The target is the 4Fe-4S cluster-binding subunit of a molybdopterin oxidoreductase.

Target sequence: MIKKLTCISCPIGCELTVYVEGDDIKVEGNRCPRGFEYAKNEVTNPQRMLTISVKVENGVMDLVSARTDRPIPKKMLEEAISYIKGLKVQAPIKRGDIIVKDLLNTGANLIATRTVLKK

Starting minibinder: YDPKIVKKALKKIKKYKKQLKKLKKKFKKKRKKKGKKGNKEIDEYFDENAEYLSNQIEFITKGVKEGKLSEEQIEYRLEFLEDQLESLYVLLNL

This is the structural model for those sequences.
């Protein structure tokens, strides 16, 4: 597998090429050890923003769009979705409201991205 | 109520309906490939939200054609459709 990254570990912003073959990780383009560690972390513990709908009670719509306010580990996405599937929030919900604080102890909050008014 | 607004809204709704149909087809394929390794809760969540979205497309289409929705209500509901499609896309690409 080949991934291209821009290193954020220093102001130089090295352009990195990461080769992944099973457990083997090879990094090109880093000018310091921090670039190697950054690339390694990005491929071994990928992070994703989660965008998802949450059930709404007594709203003009029965769902509200939401997203995490920071990436969470990709390996936790299915667990997060299962947790959120079981939620119901009471209208009104305003854009920016925290629906879930510290989702699954990730430090990420689930934030409403739209307003849903009460019926 | 402006015929241009109605025509534009129905065009967007038709686009979203096509996108939903494509997403449902791709998700059905993905579910078959995964077999017993699939996640039943994710599958149920997709099906429930996709059905709700289908029903909303029909409701909004009727409301637009019958002139029962204000311009503001049309815009709000079109944005809702787009947001829900994005959520389904996320489920497809897990």
């Amino acid at each position: 597998m080949i991934k291209k990254l821009t290193c954020i570990s220093c102001p130089i912003g090295c352009e990195l090429t990461v080769y992944v073959e099973g457990d083997d990780i090879k990094v090109e383009g880093n000018r310091c050890p921090r670039g190697f560690e950054y690339a390694k972390n990005e491929v071994t513990n990928p992070q994703r923003m989660l965008t998802i709908s949450v059930k709404v009670e007594n709203g003009v719509m029965d769902l509200v769009s939401a997203r995490t306010d920071r990436p969470i580990p990709k390996k936790m996405l299915e667990e997060a979705i299962s947790y959120i599937k079981g939620l119901k929030v009471q209208a009104p919900i305003k854009r920016g409201d925290i629906i879930v604080k510290d989702l699954l102890n990730t430090g990420a909050n689930l934030i409403a991205t739209r307003t849903v008014l009460k019926k | 109520y402006d015929p241009k607004i109605v025509k534009k809204a129905l065009k967007k709704i038709k686009k979203y309906k096509k996108q939903l149909k494509k997403l449902k087809k791709k998700f059905k394929k993905k579910r078959k490939k995964k077999g017993k390794k699939g996640n039943k809760e994710i599958d149920e969540y997709f099906d429930e939200n996709a059905e709700y979205l289908s029903n909303q497309i029909e409701f909004i289409t009727k409301g637009v054609k019958e002139g029962k929705l204000s311009e503001e209500q049309i815009e709000y509901r079109l944005e809702f459709l787009e947001d829900q499609l994005e959520s389904l896309y996320v489920l497809l690409n897990l």

Every structure and binding change described here comes from a computational model, and none has been observed experimentally.

## Mutant 1: Asn39 and Tyr52

What do N39T and Y52F do? The binder's loop residue Asn39 hydrogen-bonds to target Glu78, while Tyr52, on helix 2, lies against target Asp62 and Leu63 and bonds to the Asp62 backbone.

Prediction: Affinity falls sharply. Phe52 keeps the packing but has no hydroxyl to donate, and Thr39 hardly reaches Glu78. Either lost bond could contribute. The starting design remains the running best.

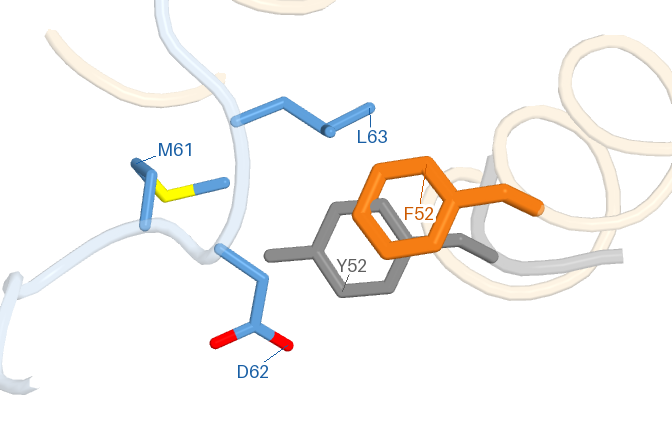
Y52F beside target Met61, Asp62 and Leu63, with the old side chain gray, the new one orange and target residues blue. These views use one predicted model apiece and draw its polar contacts as dashes; the text goes by what most predictions agree on, which may be fewer bonds.

## Mutant 2: Two acids on helix 3

How does the binder respond to E79Y and D83E? Both original residues form salt bridges with target Arg114, and Asp83 also hydrogen-bonds to target Ser65.

Prediction: Affinity drops. Glu83 retains both polar links, though it no longer packs against Arg114. Tyr79 touches the arginine without pairing with its charge, a plausible cost.

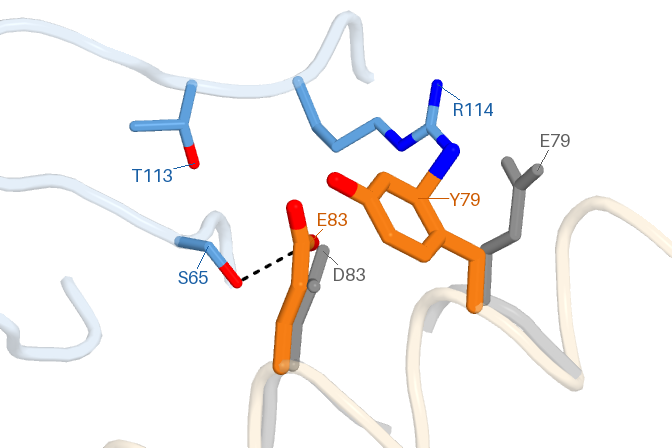
D83E and E79Y with target Ser65, Thr113 and Arg114.

## Mutant 3: Across both helices

What follows from E48K, Q56M, E86R and S87N? Binder Glu48 grazes target Lys55, Gln56 rests on target Met61, Glu86 on target Thr51, and Ser87 contacts target Ile52 and Ser53.

Prediction: The mutant loses affinity. Asn87 preserves a hydrogen bond to Ser53, but the other three positions largely disengage. Two acids have turned basic facing a surface with several positive side chains, which may be unfavorable.

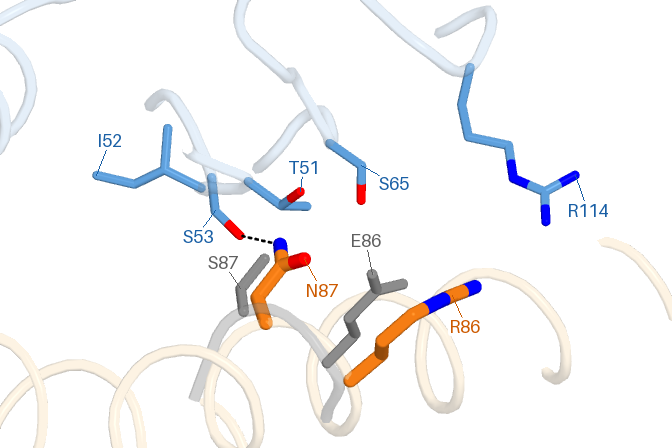
S87N and E86R with target Thr51, Ile52, Ser53 and Arg114.

## Mutant 4: One methylene shorter

What if E41D and Q84N shorten two side chains? Binder Glu41 hydrogen-bonds to Ser82 on a target helix, and Gln84 bonds to Ser53 and touches Leu63 on the target's strands.

Prediction: Affinity rises, and both changes enter the running best. The hydrogen bonds survive, Asp41 packs against target Ser82 and Lys85, and binder Glu48 gains a salt bridge to target Lys55. Shorter side chains may let the surfaces settle closer.

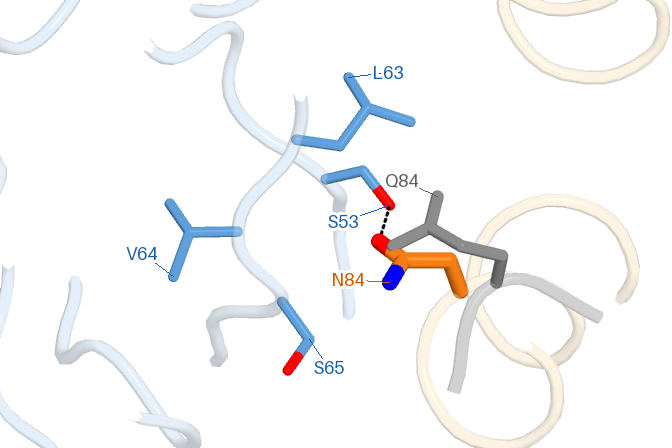
Q84N with target Ser53, Leu63, Val64 and Ser65.

## Mutant 5: Charges and rings

Where do D41E, E44F, Y76F and E86R lead? Binder Asp41 and Glu44 meet target Lys85, the latter through a salt bridge. Tyr76 hydrogen-bonds to the target's Thr115 backbone, and Glu86 touches target Thr51.

Prediction: There is a steep fall in affinity. Phe44 cannot form the salt bridge, Phe76 keeps its packing but loses the hydrogen bond, and Arg86 leaves the target. The missing polar links are likely contributors.

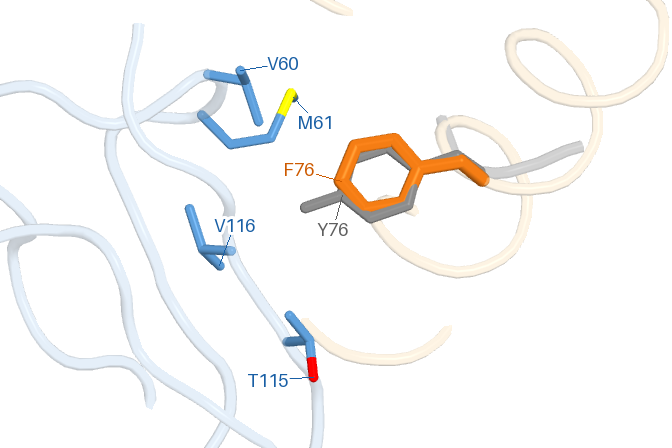
Y76F with target Val60, Met61, Thr115 and Val116.

## Mutant 6: Along helix 2

What comes of N49V and F59R? Binder Asn49 packs against target Leu63, whereas Phe59 has no lasting partner.

Prediction: Affinity goes up, and the running best adopts both changes. Arg59 forms a salt bridge with target Asp62, plausibly putting an idle position to work. Val49 makes only light contact, but binder Leu53 now meets Leu63. Binder Tyr52 gives up its backbone bond, so that bond appears dispensable.

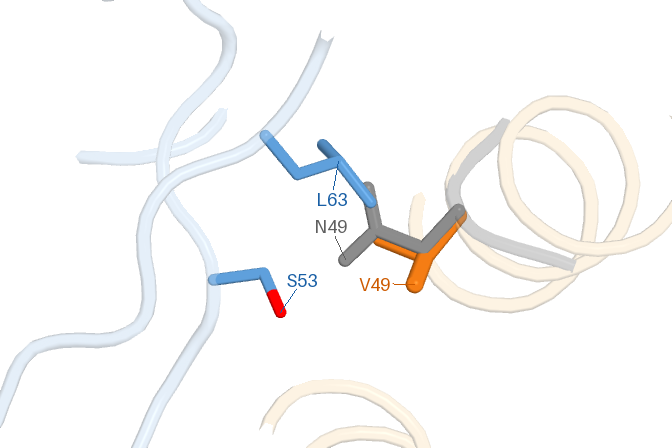
N49V near target Ser53 and Leu63, with the old binder laid onto the new pose.

## Mutant 7: Ile60 and Ser87

How about I60F with S87A? Binder Ile60 brushes target Met61, and Ser87 hydrogen-bonds to both the side chain and backbone of target Ser53.

Prediction: Affinity is essentially unchanged, and neither change is kept. Phe60 makes no regular contact. Ala87 loses the bonds but still sits against target Ile52 and Ser53, suggesting that a close fit matters more here than the hydroxyl.

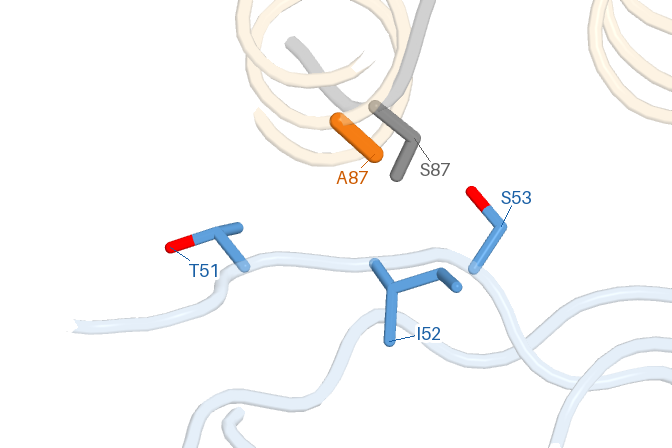
S87A with target Thr51, Ile52 and Ser53.

## Mutant 8: Four hydrophobic positions

What happens with I42L, F80L, L91Q and L94D? Binder Ile42, Leu91 and Leu94 gather around target Ile81, with Leu94 also on target Leu77. Phe80 covers target Met61 and Leu63.

Prediction: Affinity declines. Leu42 stays on Ile81 and Leu80 shifts toward target Arg114 and Val116. Gln91 trades its packing for a bond to the target's Thr51 backbone, and Asp94 scarcely touches anything. Polar groups probably cover this greasy patch poorly.

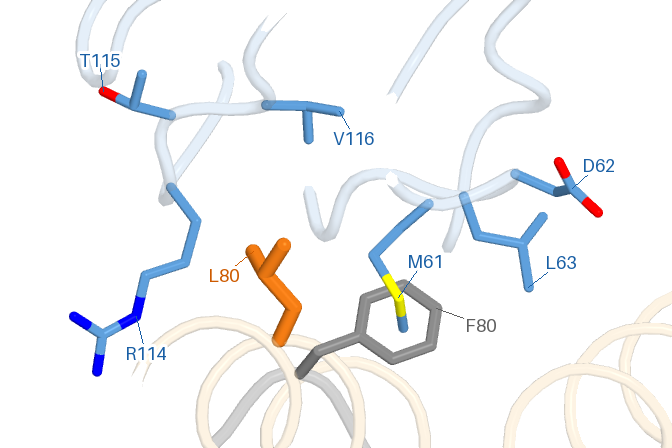
F80L with target Met61, Leu63, Arg114 and Val116.

## Mutant 9: Facing the target helix

What is the effect of D41Y and E44A? Binder Asp41 hydrogen-bonds to target Ser82, and Glu44 pairs with target Lys85.

Prediction: Affinity plunges. Both links disappear, and the replacements only skim the helix. As in mutant 5, losing Glu44 accompanies a large drop, suggesting that Lys85 wants an acidic partner, although neither mutant tests this alone.

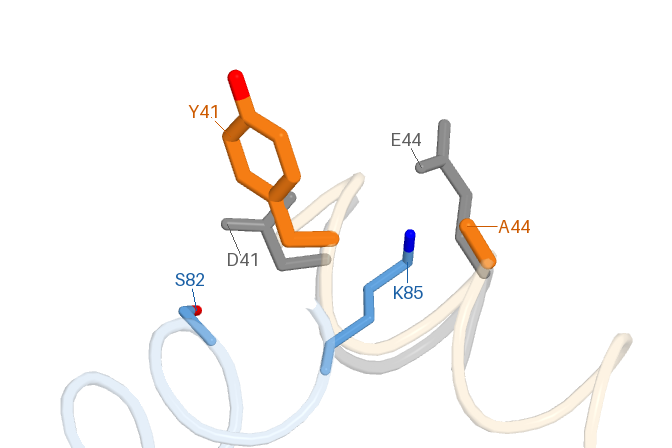
D41Y and E44A with target Ser82 and Lys85.

## Mutant 10: Glu79 and the last residue

How do E79D and L94F fare? Binder Glu79 pairs with target Arg114, while the terminal Leu94 lies on target Leu77 and Ile81.

Prediction: Affinity slips lower. Asp79 keeps the salt bridge and Phe94 adds contact with target Glu78, so local contacts don't explain the result. Nearby, binder Val90 and Leu91 lose hold of target Thr51 and Ile52, perhaps because the ring displaces the helix end.

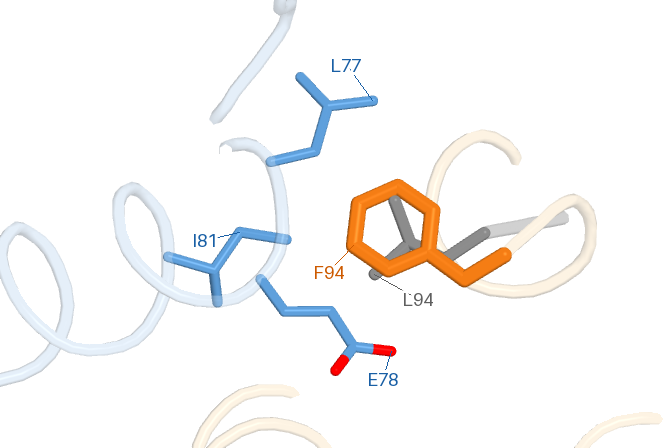
L94F with target Leu77, Glu78 and Ile81.

## Mutant 11: Val49 and Ile60

What do V49N and I60V bring? Binder Val49 lightly touches target Ser53 and Leu63, and Ile60 just reaches target Met61.

Prediction: A fall in affinity. Asn49 packs on Leu63 again and Val60 loses contact. Binder Tyr52 and Leu53 give up packing gained in mutant 6, hinting that Val49 helps by positioning its neighbors.

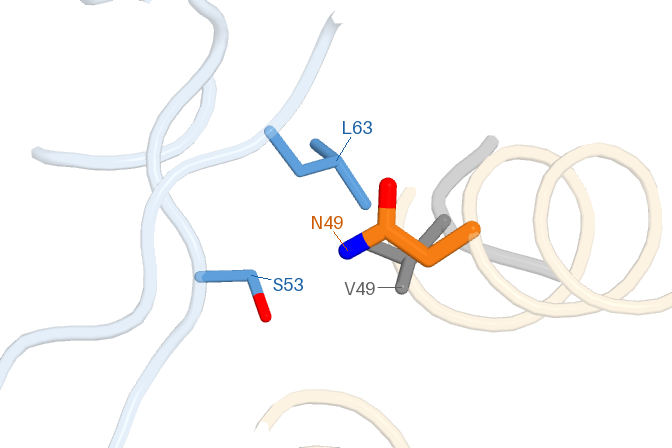
V49N with target Ser53 and Leu63.

## Mutant 12: Tyr45 and Asn84

What about Y45D and N84Q? Binder Tyr45 spans target Ile52, Lys55 and Lys85 and hydrogen-bonds to the Ser53 backbone. Asn84 bonds to the same serine and touches target Leu63.

Prediction: Affinity drops a long way. Gln84 preserves the contacts of Asn84, but Asp45 reaches only Lys85. Losing a ring that bridges the target's strands and helix is the likelier cause.

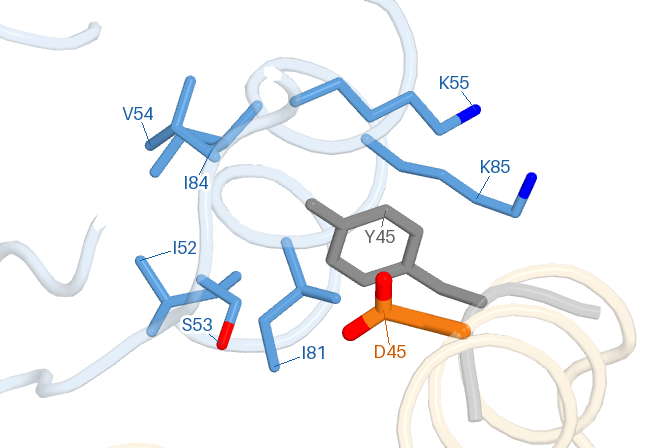
Y45D with target Ile52, Ser53, Lys55 and Lys85.

## Mutant 13: Four scattered positions

What results from D41E, V49N, F80V and N84S? Binder Asp41 bonds to target Ser82, Val49 grazes target Leu63, Phe80 covers target Met61 and Leu63, and Asn84 bonds to target Ser53.

Prediction: Affinity falls heavily. Glu41 swaps its hydrogen bond for a salt bridge to target Lys85, and Asn49 touches Leu63. Val80 leaves Leu63, and Ser84 seems too short to bond to Ser53. Shrinking both may leave the strands poorly covered.

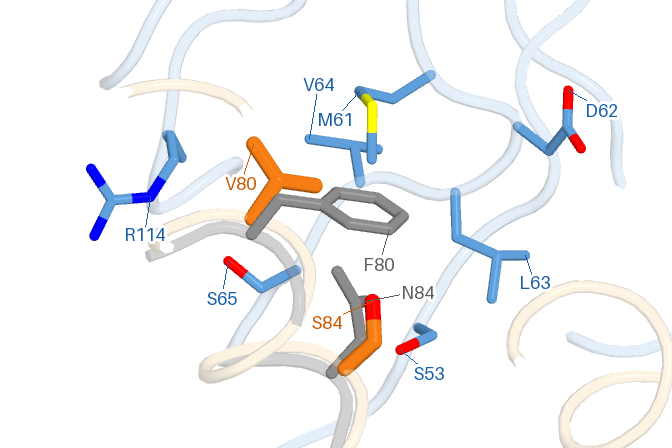
F80V and N84S with target Ser53, Met61, Leu63 and Arg114.

## Mutant 14: Phe80 and Asn84

And if F80V comes with N84Q? Both original binder residues touch target Leu63, with Phe80 also on target Met61 and Asn84 bonded to target Ser53.

Prediction: Affinity holds level, so the running best stands. Val80 keeps Met61, while Gln84 packs on Leu63 and bonds to its backbone. The ring at 80 appears expendable, at least with an amide at 84.

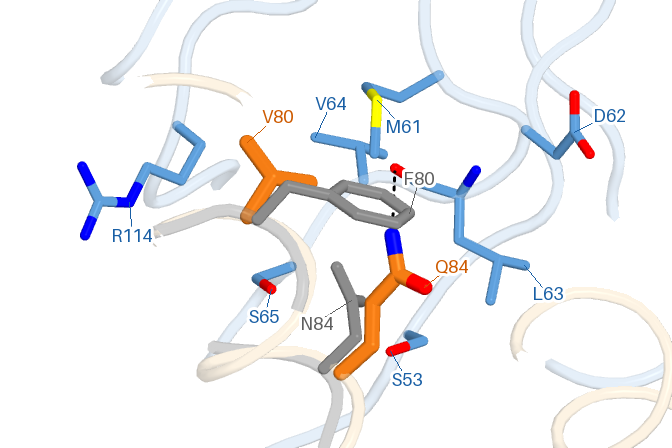
N84Q and F80V with target Ser53, Met61 and Leu63.

## Mutant 15: Asp83 and Leu94

What do D83M and L94A do? Binder Asp83 forms a salt bridge with target Arg114, and Leu94 contacts target Leu77 and Ile81.

Prediction: Affinity barely moves, and the changes are not retained. Met83 lies along Arg114, perhaps replacing charge pairing with packing. Ala94 only brushes Ile81, so the terminal leucine's contacts seem optional.

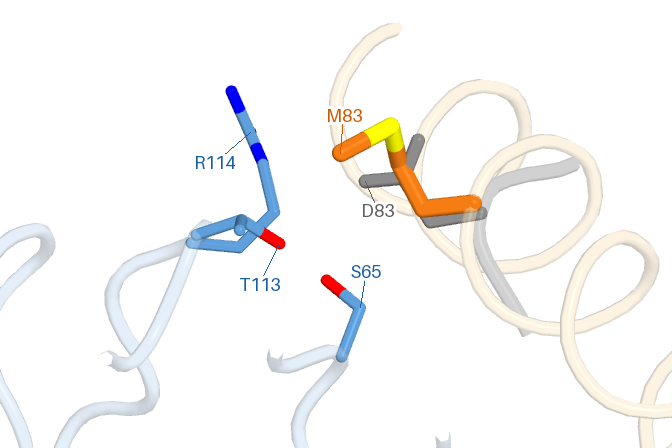
D83M with target Ser65, Thr113 and Arg114.

## Mutant 16: Rearranging the aromatics

What follows from L69Y, R77Y, F80A and L81F? Binder Arg77 and Phe80 rest on target Met61, and Phe80 also on target Leu63. Leu69 and Leu81 have no regular target contact.

Prediction: Affinity climbs, and all four changes join the running best. Tyr77 covers target Val60 and Met61, Ala80 stays on Met61, Phe81 grazes it, and Tyr69 remains off the interface. Binder Asn84 gains bonds to the backbone of target Leu63 and Ser65, possibly because the smaller residue at 80 lets it approach.

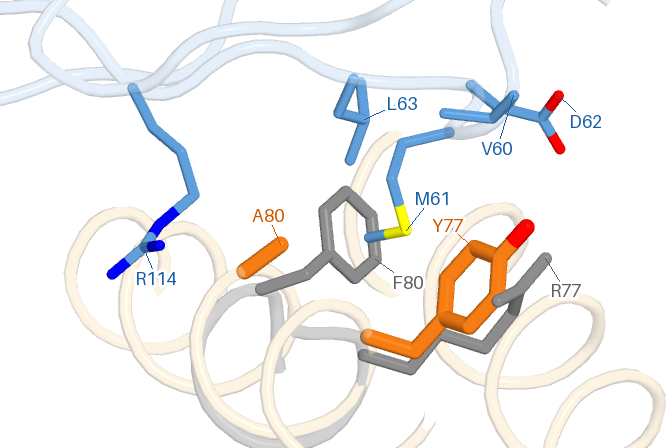
F80A and R77Y with target Val60, Met61 and Leu63.

## Mutant 17: Around the target's Met61 loop

How do Q56M, R59L, Y77E and N84G play out? Binder Gln56 and Tyr77 touch target Met61, Arg59 pairs with target Asp62, and Asn84 bonds to target Ser53, Leu63 and Ser65.

Prediction: Affinity tumbles. Met56 keeps its contact, but Leu59 loses the salt bridge, Glu77 hardly meets Met61, and Gly84 makes none of the hydrogen bonds. These losses probably add up, and glycine may also loosen the helix.

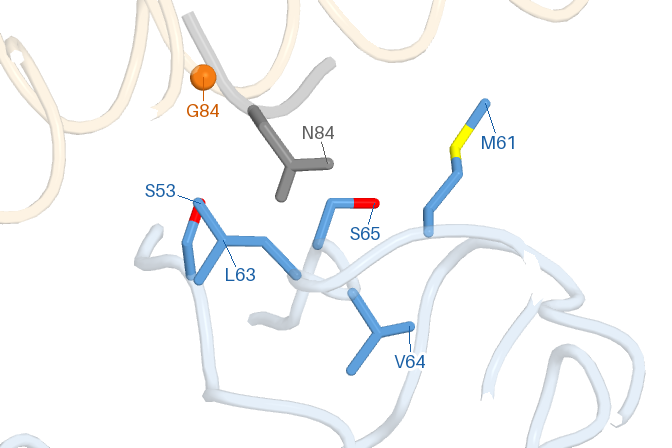
N84G with target Ser53, Leu63 and Ser65.

## Mutant 18: Size and charge

What happens with Y52W, A80G, N84D and L91E? Binder Tyr52 packs on target Lys55, Asp62 and Leu63, Ala80 on target Met61, and Leu91 on target Ile52 and Ile81. Asn84 bonds to target Ser53 and the neighboring strand's backbone.

Prediction: The fall in affinity is large. Trp52 keeps its partners, but Gly80 and Glu91 lose most of their packing. Asp84 holds Ser53 yet loses the backbone bonds, plausibly because a carboxylate cannot donate hydrogen bonds as an amide does.

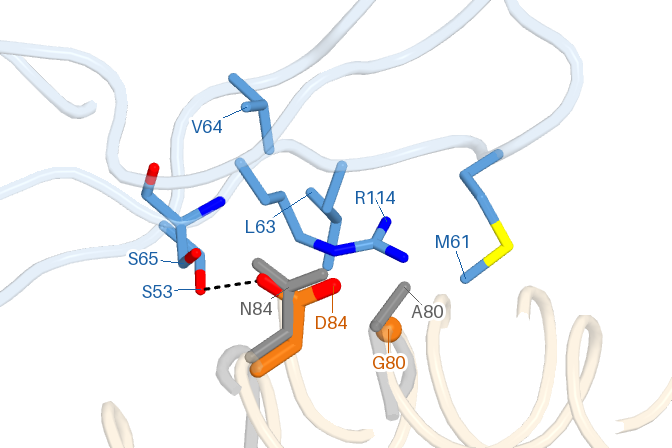
N84D and A80G with target Ser53, Met61, Leu63 and Ser65.

## Mutant 19: Tyr77 and Asn84

What if Y77R and N84Q restore two starting residues? Binder Tyr77 covers target Val60 and Met61, and Asn84 bonds to target Ser53, Leu63 and Ser65.

Prediction: Affinity stays about the same, leaving the running best in place. Arg77 packs on Met61 and bonds to the Val60 backbone, while Gln84 keeps the Leu63 backbone bond. The ring at 77 therefore seems unnecessary for mutant 16's gain.

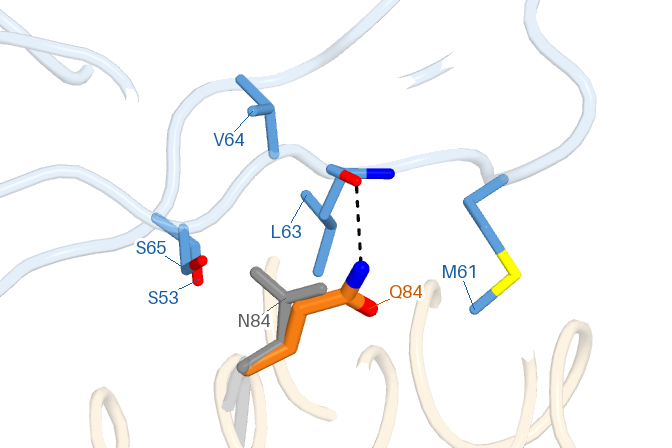
N84Q with target Ser53, Leu63 and Ser65.

## What the target wants

The best design overall is mutant 16, carrying E41D, N49V, F59R, L69Y, R77Y, F80A, L81F and Q84N. Its predicted affinity is far above the start's, and its interface is modelled with confidence.

Final sequence: YDPKIVKKALKKIKKYKKQLKKLKKKFKKKRKKKGKKGNKDIDEYFDEVAEYLSNQIERITKGVKEGKYSEEQIEYYLEAFEDNLESLYVLLNL

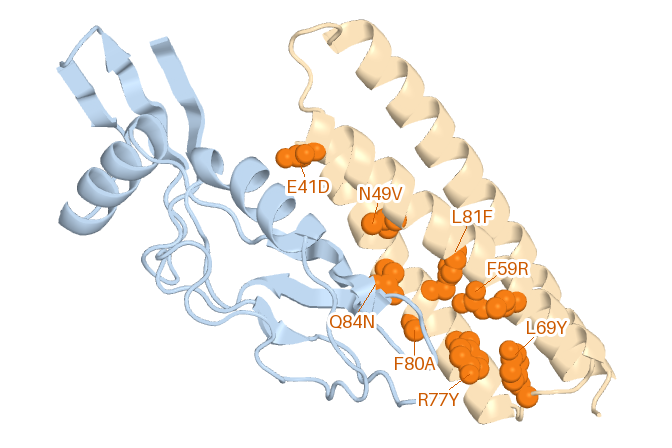
The whole final complex, with the target pale blue, the binder pale orange and side chains that differ from the start as orange spheres.

Because every mutant combines changes, preferences at single positions are inferences. On binder helix 2, the predictions favor acids at 41 and 44 facing target Ser82 and Lys85, Tyr45 bridging target Ile52 and Lys85, Val49 and Tyr52 beside target Leu63, and Arg59 opposite target Asp62.

On helix 3, they favor Tyr76 and a tyrosine or arginine at 77 against the target's Val60 and Met61, with Glu79 facing target Arg114. Position 80 does well with alanine, 84 with an amide that can bond to the target's strands, and 87 with serine or alanine. Leu91, with Ile42 from helix 2, supplies hydrophobic cover for target Ile81. Position 83 tolerates methionine, and 94 alanine.

The predictions argue against removing the acid at 44 or the ring at 45, putting polar residues at 91, placing aspartate or phenylalanine at 94, using glycine at 80, and giving up the amide at 84.